# An antibody Fv against thiol reductase thioredoxin

The starting design was an antibody Fv set against the helices, strands and loops on one face of thiol reductase thioredoxin.

Target: MRRVTIKNFWSYDSDECNIQIPIIKDLEEIFKGRVVFENINAEENKEEVERYGIKEFPTIIVECNGREKERFIGLTQELFLKKAIERALSECQ

Starting design: VH: QVQLQQSGTELMRPGASVKISCKAFGYTSNFPMLNWMKQRPGQGLDWIGYIYTELGITTNNRKFKGKATLTVDRSSSTAYMELSSLTSEDSAVYYCARLRFSSDKRGYWGQGTLVTVSA VL: DIVLTQSPTYLAVSLGQRATISCRASESNIDPEFLQMHWYQQKPGQPPKLLIYRASNLASGIPARFSGSGSRTDFTLTINPVETDDVATYYCQQDYFGKLTFGSGTKLEIK

The two are predicted to dock like this:
């Protein structure tokens, strides 16, 4: 069983996250049932932010079976994320 | 300290347009997302929209679509709101505001700009 | 569209007593994990002043007699004890992905 996960690290302090989160929610609908999305609030999950070395928000991580495949720092367009997810779905073996 | 200074009172005629400024002071590296609000005398607050000044990205309350246009001049750290086709319904105090609270635990509001449209 | 309904519209409270103001959001399609609710005080001729951010956090410089509670669609501002300086209009304000909605307002008076 192969699992592709998108982790969106977001913060109340980031104006860009207000723009990014709606994009993530659109992708959640597009990949419904095929990809797990986790929206991780930095103020409430400091240990996970530390563990992933998150320095800026938003930061979006594409994982396959818990292993990081790609990392996008800052506001990232839907097309770039969609292509990264499609790559991960194709390559996650 | 963040401080927002707005332009002064505007006395306008119906059908004209007006452009209100909001100059930001105390920013260090990132020009913030700024909100605009309308408040008619003795009434509550209506959110007009925001501008993310770094990229010029805007979102307007659909109530103000076609009425309010938000812009920014990053070189002068000044945001603008233009109101078009003015009517008496546009007579109000208008505020710009920076509404992010986690680091300094407060909001920053401009002092308000009164726009009066004579009927 | 999201509507914030505050109750009561007018509130008269004896000096030293407790004031309670309610705010309810009407939109059922809100993802509550991303909803932020804030409370403001406004006196005539002044911009609003932040009292409480994200439901229950006291803003800088605000006395501890102000407190907030609630979650999802139902939120409460409490002032205890009420002092004469608290005569003002109070607004709740929702932030949902940077889209803002203000409540209808509650005018507080000392009876």
């Amino acid at each position: 069983m192969r699992r592709v996960t998108i982790k969106n690290f977001w913060s109340y302090d980031s104006d860009e996250c207000n723009i990014q989160i709606p994009i993530i929610k659109d992708l959640e609908e597009i990949f419904k049932g095929r990809v797990v999305f986790e929206n991780i609030n930095a103020e409430e999950n400091k240990e996970e932010v530390e563990r992933y070395g998150i320095k800026e928000f938003p930061t979006i991580i594409v994982e396959c079976n818990g292993r990081e495949k790609e990392r996008f720092i800052g506001l990232t367009q839907e097309l770039f994320l969609k292509k990264a997810i499609e790559r991960a779905l194709s390559e996650c073996q | 300290q963040v401080q927002l200074q707005q332009s002064g009172t505007e006395l306008m005629r119906p059908g004209a347009s007006v452009k209100i400024s909001c100059k930001a002071f105390g920013y260090t590296s990132n020009f913030p997302m700024l909100n605009w609000m309308k408040q008619r005398p003795g009434q509550g607050l209506d959110w007009i929209g925001y501008i993310y000044t770094e990229l010029g990205i805007t979102t307007n309350n659909r109530k103000f679509k076609g009425k309010a246009t938000l812009t920014v001049d990053r070189s002068s750290s000044t945001a603008y709101m233009e109101l078009s086709s003015l009517t008496s319904e546009d007579s109000a105090v208008y505020y710009c505001a920076r509404l992010r609270f986690s680091s300094d635990k407060r909001g920053y509001w401009g002092q308000g700009t009164l726009v009066t449209v004579s009927a | 569209d999201i509507v914030l309904t505050q109750s009561p519209t007018y509130l008269a409270v004896s000096l030293g007593q407790r004031a309670t103001i309610s705010c309810r959001a009407s939109e059922s399609n809100i993802d509550p994990e991303f909803l932020q609710m804030h409370w403001y005080q406004q006196k005539p001729g002044q911009p609003p002043k932040l009292l409480i951010y994200r439901a229950s956090n006291l803003a800088s410089g605000i006395p501890a007699r102000f407190s907030g509670s609630g979650s999802r669609t139902d939120f409460t501002l409490t002032i205890n004890p009420v002092e004469t300086d608290d005569v003002a209009t109070y607004y709740c304000q929702q932030d949902y992905f940077g889209k803002l909605t203000f409540g209808s307002g509650t005018k507080l008076e000392i009876k």

Binder residues carry H: or L: for the heavy or light chain and are numbered sequentially along each. Target residues have no prefix.

The heavy chain faced an acidic patch. In CDR-H3, H:R98 and H:R100 formed salt bridges with D15, and H:S102 hydrogen-bonded to D13. H:M33 lay against D15 and made a backbone hydrogen bond to it. H:Y52 covered D15, E16 and I19 and hydrogen-bonded to E16, while H:I57 rested on I19 and H:E54 sat near the like charge of E16.

The light chain faced more hydrophobic ground. L:F34 lay on W10, I21 and N39, and L:F97 on I21, P22 and K25. L:Q36 and L:R54 leaned on Y12, and L:D31 formed a salt bridge with K25.

Every structure and binding outcome here is a prediction from a modelled interface, not a measurement. Each mutant was made from, and compared with, the best design so far, called the template.

## The light-chain contacts at Y12 and I21

L:R54→F rendered the binder far less potent in the prediction. The arginine had rested against Y12, and without it the Fv could not be placed reliably. Arginine offers an aromatic ring a flat face along with charge and flexibility, which a rigid, nonpolar ring may not have replaced.

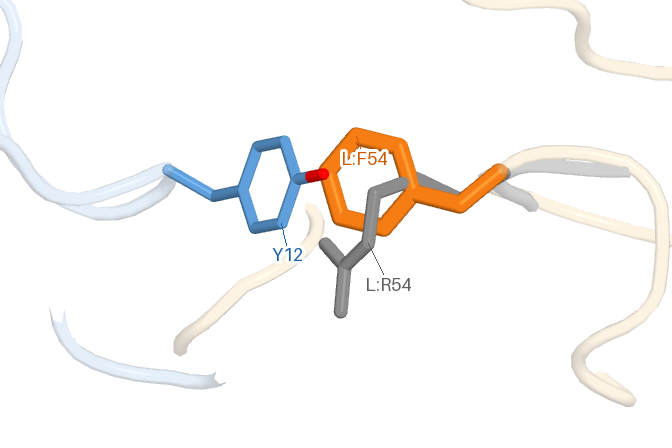
L:R54→F beside Y12, laid onto the template's pose, with the old side chain gray, the new one orange and target residues blue. Each close-up shows one of several predicted models, with close polar atoms joined by dashes; the text follows the consensus of the predictions, so the two can differ.

Checked in silico, H:S103→G + L:F97→Y + L:G98→L looked like a severe downgrade. In the template, H:S103 had no lasting contact, L:F97 covered I21, P22 and K25, and L:G98 grazed N18. The mutant had no dependable binding mode. Leucine may have crowded N18, but the three effects could not be separated.

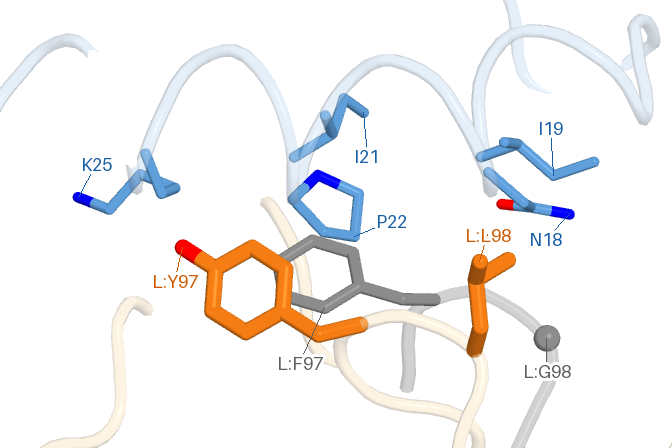
L:F97→Y + L:G98→L with N18, I19, I21, P22 and K25.

For L:R54→F + L:F97→Y + L:G98→M, predicted binding worsened greatly. The side chains facing Y12, I21 and N18 all changed, and again no trustworthy pose emerged. L:R54→F had been damaging alone, so this said little about the other two mutations.

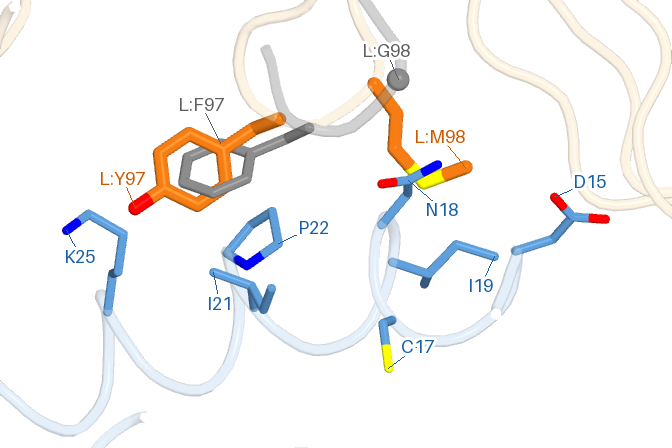
L:F97→Y + L:G98→M on the template's pose, near N18, I19, I21, P22 and K25.

## CDR-H3 at D13 and D15

With H:S103→K introduced, computed affinity rose, and the mutant became the template. Serine had made no regular contact, whereas lysine just reached D13. A positive charge near this acidic patch plausibly helped, even without a salt bridge.

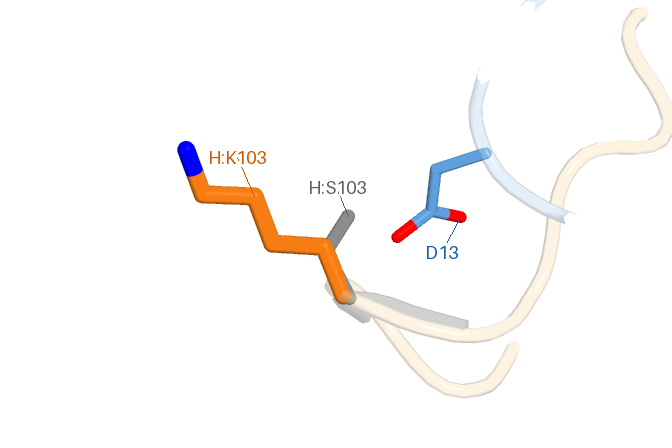
H:S103→K beside D13.

The outcome of H:L55→N + H:R100→M + L:E33→L was a less stable modelled complex. H:N55 lost leucine's faint touch on L75, while L:L33 settled onto W10 and N39, which glutamate had only brushed. H:M100 lay against D13 and D15 but could not keep arginine's salt bridge to D15. The lost charge pairing may have outweighed the added packing.

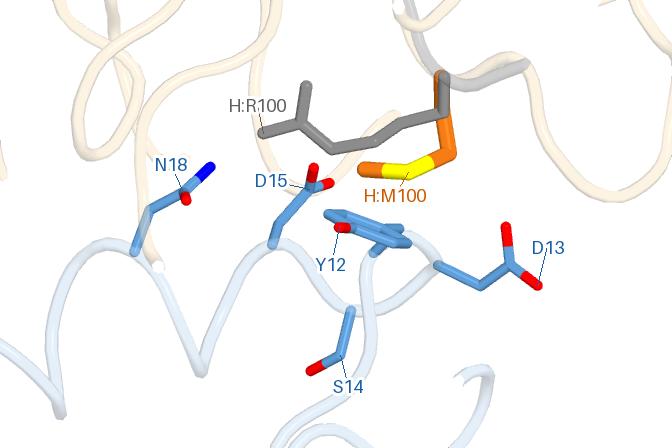
H:R100→M with Y12, D13, S14, D15 and N18.

H:L99→R made the binder less potent in the model. Leucine had not engaged the target, and arginine only grazed D15. Meanwhile H:R98 lost its salt bridge to D15, H:Y52 its packing on D15 and H:R100 its packing on D13. In this template, the extra arginine apparently disturbed its neighbours without establishing a firm contact of its own.

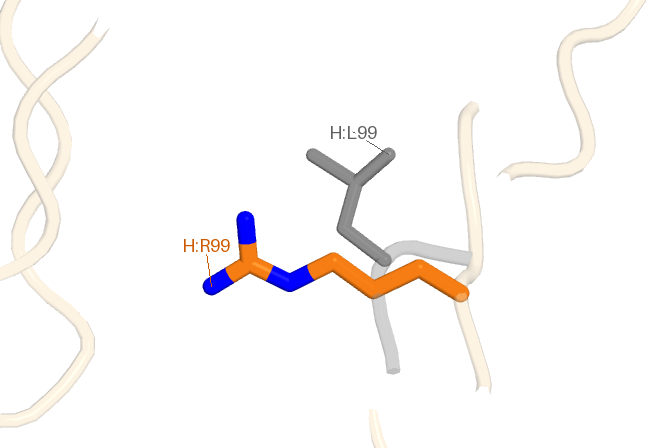
H:L99→R, with the template laid onto the mutant's pose and no target residue close enough to draw.

## CDR-L1 and CDR-L3 from W10 to K25

On computation, H:S102→A + L:F34→T + L:G98→N looked like a major downgrade. No reliable pose was found, so any explanation rested on the old contacts. Alanine lacked the hydroxyl that H:S102 had offered D13, threonine was much smaller than the ring covering W10, I21 and N39, and asparagine added bulk beside N18. Any of these could have contributed.

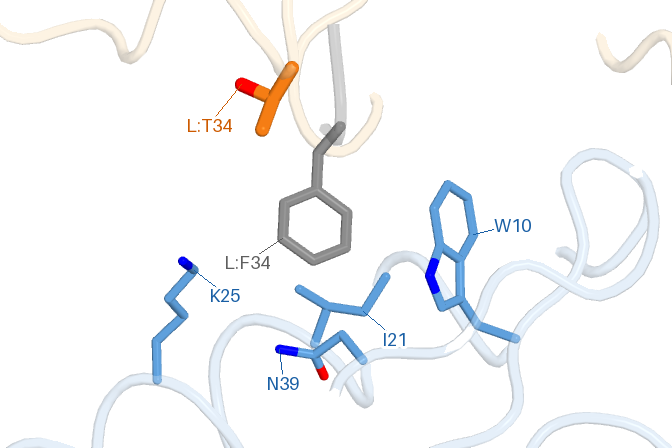
L:F34→T on the template's pose, with W10, I21, K25 and N39.

In the case of H:R98→Y + L:D31→T + L:F34→W, modelled binding worsened sharply. Two salt bridges disappeared: H:Y98 merely skimmed D15, and L:T31 held K25 by a hydrogen bond instead. H:R100 also came away from D13. L:W34 covered the same residues as phenylalanine, so the larger ring brought no evident compensation for the lost charge pairs.

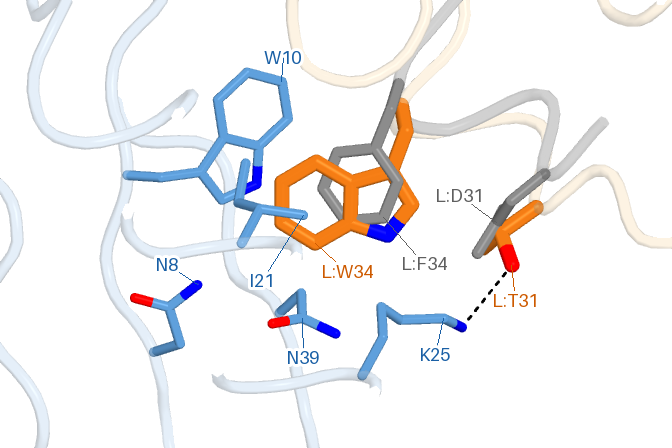
L:F34→W + L:D31→T with N8, W10, I21, K25 and N39.

With H:Y50→F + L:D31→T + L:G98→S in place, predicted affinity fell. Two marginal contacts became firmer, as H:F50 packed against I19 and L:S98 lay against N18, hydrogen-bonding to its side chain and backbone. However, L:T31 no longer held K25. Both mutants that gave up this salt bridge had lost ground, suggesting that it mattered, although neither tested it alone.

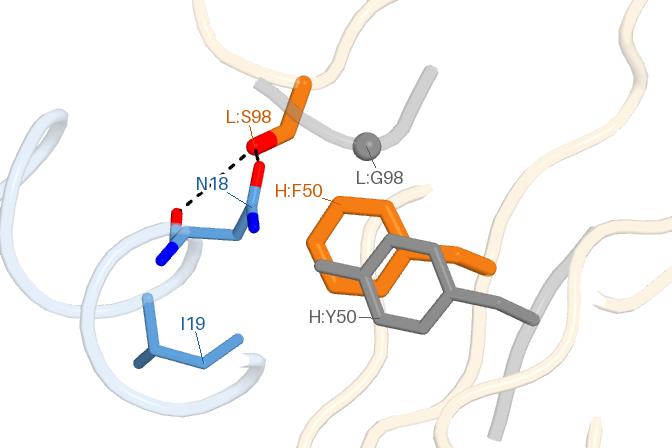
L:G98→S + H:Y50→F with N18 and I19.

H:L99→R + L:F34→Y + L:F97→L was predicted to stabilize the complex, and all three mutations entered the template. This time H:R99 formed a salt bridge with D15 and a hydrogen bond to the backbone of Y12. L:Y34 kept W10 and I21 while exchanging N39 for K25, and L:L97 touched only I21, where phenylalanine had also reached K25. H:Y52 gained contact with L75, and L:E33 with W10.

The contacts lost with H:L99→R alone were lost again, including the H:R98 salt bridge, but now the new arginine took over at D15. The light-chain mutations may have let the Fv sit so that it could reach. A mutation's value can depend on changes across the interface.

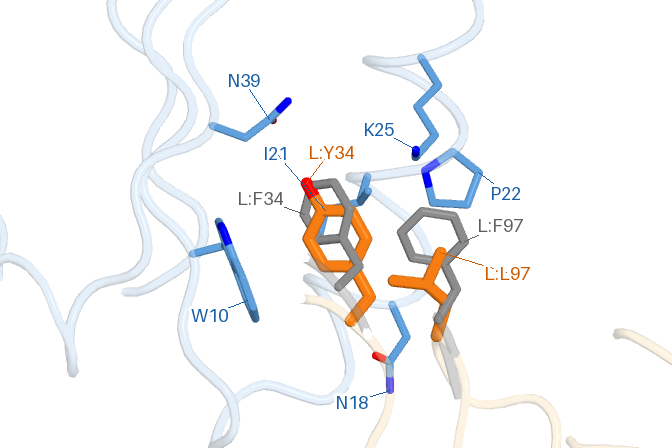
L:F34→Y + L:F97→L with W10, N18, I21, P22, K25 and N39.

## The rim around Y12 and D13

H:T53→P + H:F101→Y + L:D95→T rendered the binder less potent by prediction. None of the original residues had held the target. Afterwards H:Y101 brushed D13 and H:L55 settled on L75, while H:P53 and L:T95 stayed out of contact. These small changes did not explain the decline.

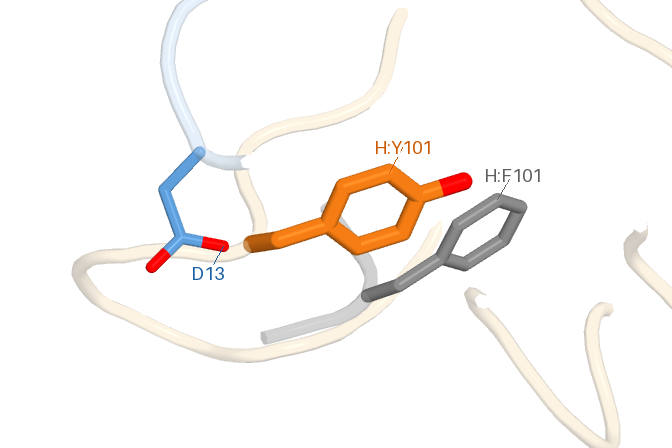
H:F101→Y beside D13.

Examined in silico, H:F31→L + H:S102→G + L:R54→N looked like a steep downgrade. Glycine gave up serine's hydrogen bond and packing with D13, and the shorter L:N54 no longer reached Y12. H:L31, like the phenylalanine before it, stayed off the target. The Fv shifted and H:Y52 left L75, perhaps because two adjacent holds on the target loop had been released together.

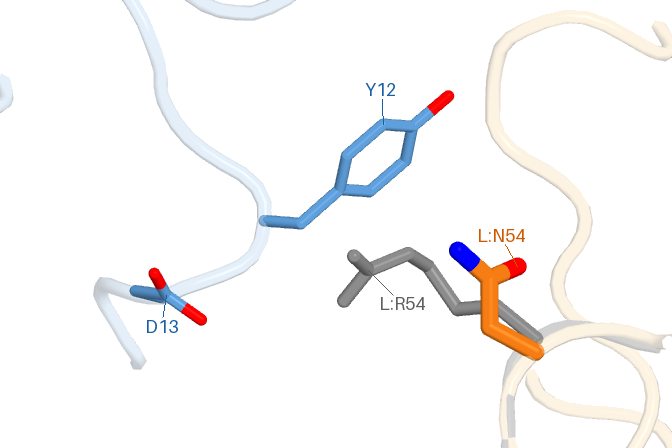
L:R54→N with Y12 and D13.

## CDR-L3 against I21

The predicted consequence of L:L97→N was much worse binding. Leucine had rested on I21, and with asparagine the model found no convincing placement. The two side chains are similar in size, so the likely problem was a polar amide facing a hydrophobic surface.

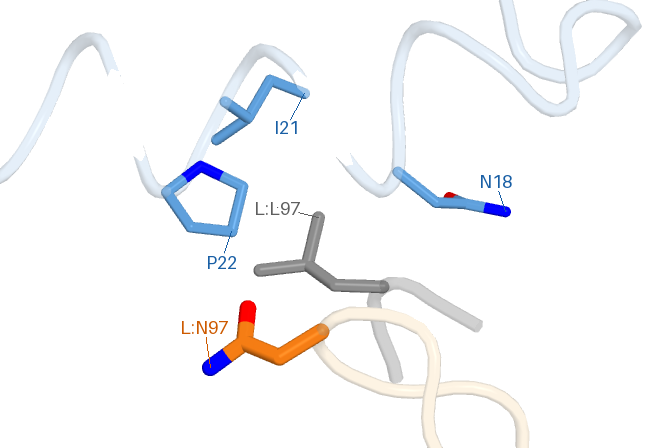
L:L97→N on the template's pose, with N18, I21 and P22.

With L:L97→F introduced, computed affinity fell a long way. The restored ring touched P22 and K25 as well as I21, so wider contact did not mean a better design. This reversion isolated leucine's advantage in the current template. Together with the asparagine mutant, it suggested a site needing a hydrophobic side chain of moderate size.

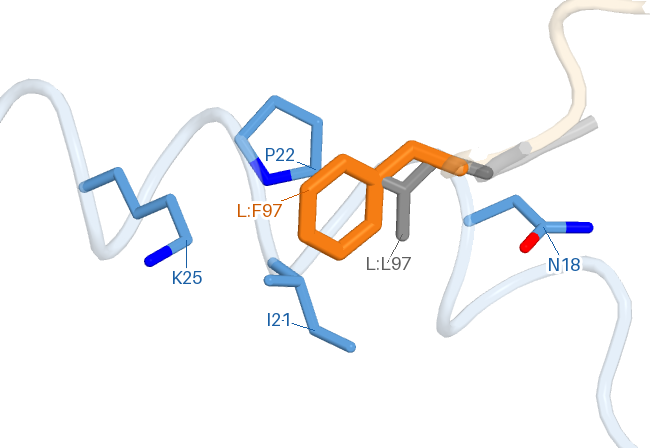
L:L97→F with N18, I21, P22 and K25.

## The heavy-chain loops and the Y12 to D15 stretch

H:F31→Y left the predicted stability of the complex about unchanged, and the template was retained. Neither ring made a persistent contact, so the added hydroxyl presumably had little to gain or disturb.

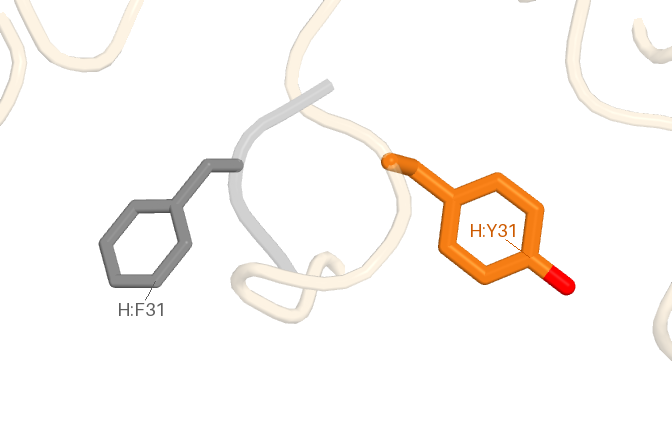
H:F31→Y, with the template laid onto the mutant's pose and no target residue near enough to show.

H:T53→P + H:R100→P + H:F101→Y made the binder more potent in the model, and this mutant became the template. H:Y101 lay against D13 and D15 and hydrogen-bonded to D15, where phenylalanine had had no stable contact. H:S102 and H:K103 gained backbone hydrogen bonds to D13, although H:S102 stopped packing there, and H:Y52 traded L75 for D15. Neither proline engaged the target, but nor had H:T53 or, by this stage, H:R100.

H:T53→P + H:F101→Y had earlier fared worse alongside L:D95→T. H:P100 may have shaped the loop to present the tyrosine, though keeping L:D95 could also have contributed.

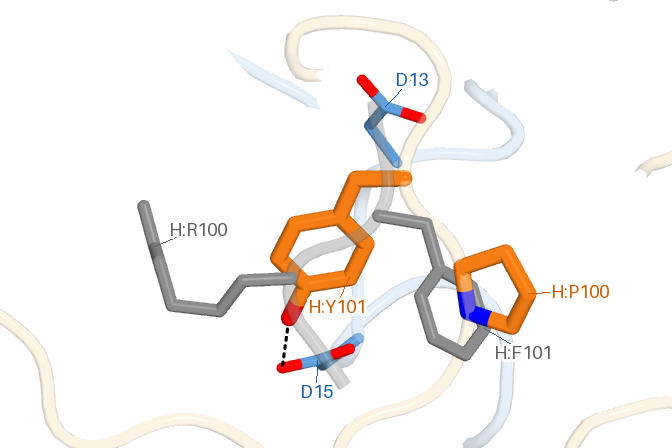
H:F101→Y + H:R100→P with D13 and D15.

Checked computationally, H:Y101→F + L:R54→F + L:Y96→R looked like a large downgrade. H:F101 covered D13, S14 and D15 but had no hydroxyl to bond to D15. L:F54 still lay on Y12, and L:R96 lost tyrosine's slight touch on K25. Elsewhere, L:L97 left I21 and L:Q36 swapped Y12 for a hydrogen bond to N18. New contacts from H:S102 and H:K103 to D13 evidently did not compensate. Since L:R54→F had hurt before, the missing hydroxyl could not be singled out.

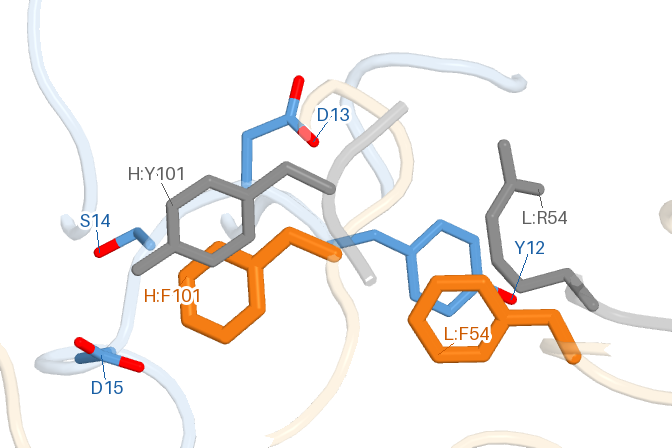
H:Y101→F + L:R54→F with Y12, D13, S14 and D15.

For H:R99→M, expected binding worsened greatly. Arginine had formed a salt bridge with D15 and hydrogen bonds to the backbones of Y12 and S14, and methionine kept none of them. The hydrogen bonds from H:Y101 to D15 and from the H:K103 backbone to D13 also went. H:R98 regained its salt bridge to D15 and H:S102 added a hydrogen bond to D13, but these did not rescue the mutant. The site appeared to need arginine's charge and hydrogen-bond donors as well as its length.

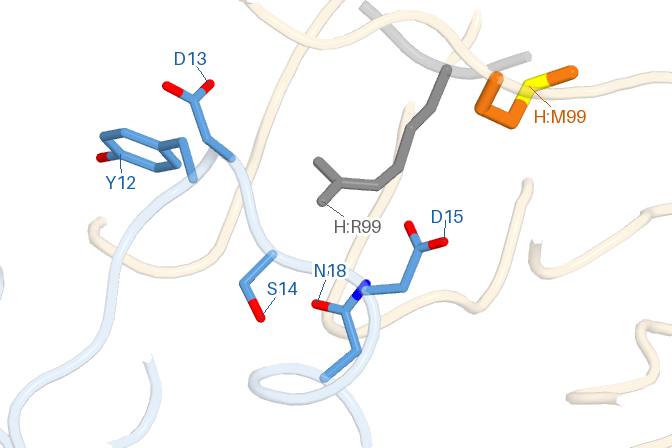
H:R99→M with Y12, D13, S14, D15 and N18.

## The whole interface

The best design carried H:T53→P + H:L99→R + H:R100→P + H:F101→Y + H:S103→K + L:F34→Y + L:F97→L. It was predicted to bind far better than the starting design, with a confidently modelled interface.

Final design: VH: QVQLQQSGTELMRPGASVKISCKAFGYTSNFPMLNWMKQRPGQGLDWIGYIYPELGITTNNRKFKGKATLTVDRSSSTAYMELSSLTSEDSAVYYCARRPYSKDKRGYWGQGTLVTVSA VL: DIVLTQSPTYLAVSLGQRATISCRASESNIDPEYLQMHWYQQKPGQPPKLLIYRASNLASGIPARFSGSGSRTDFTLTINPVETDDVATYYCQQDYLGKLTFGSGTKLEIK

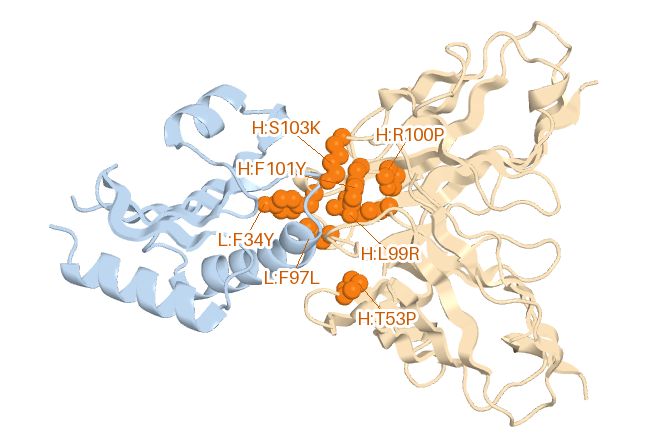
The final complex, with the target pale blue, the binder pale orange and side chains that differ from the start as orange spheres.

At the acidic patch, the predictions favored well-placed positive charge and hydrogen-bond donors. H:R99 paired with D15 and bound the backbones of Y12 and S14, supported at D15 by H:Y101 and H:M33. H:S102 and H:K103 held D13 through backbone hydrogen bonds, with lysine preferred to serine at the latter position. H:Y52 and H:I57 covered I19, and H:Y52 bonded to E16, though neither was varied. Context mattered, since H:R99 engaged only when accompanied by the light-chain mutations.

On the more hydrophobic side, the predictions favored leucine at L:97 against I21 and P22, and arginine at L:54 against Y12. With less direct evidence, they favored an aromatic ring at L:34 over W10 and I21, where the final tyrosine also hydrogen-bonded to N39, and an acid at L:31 opposite K25. They argued against removing the charge at H:99, replacing L:R54, or putting a polar or bulky aromatic residue at L:97. Extra packing did not make up for a lost salt bridge unless another took its place.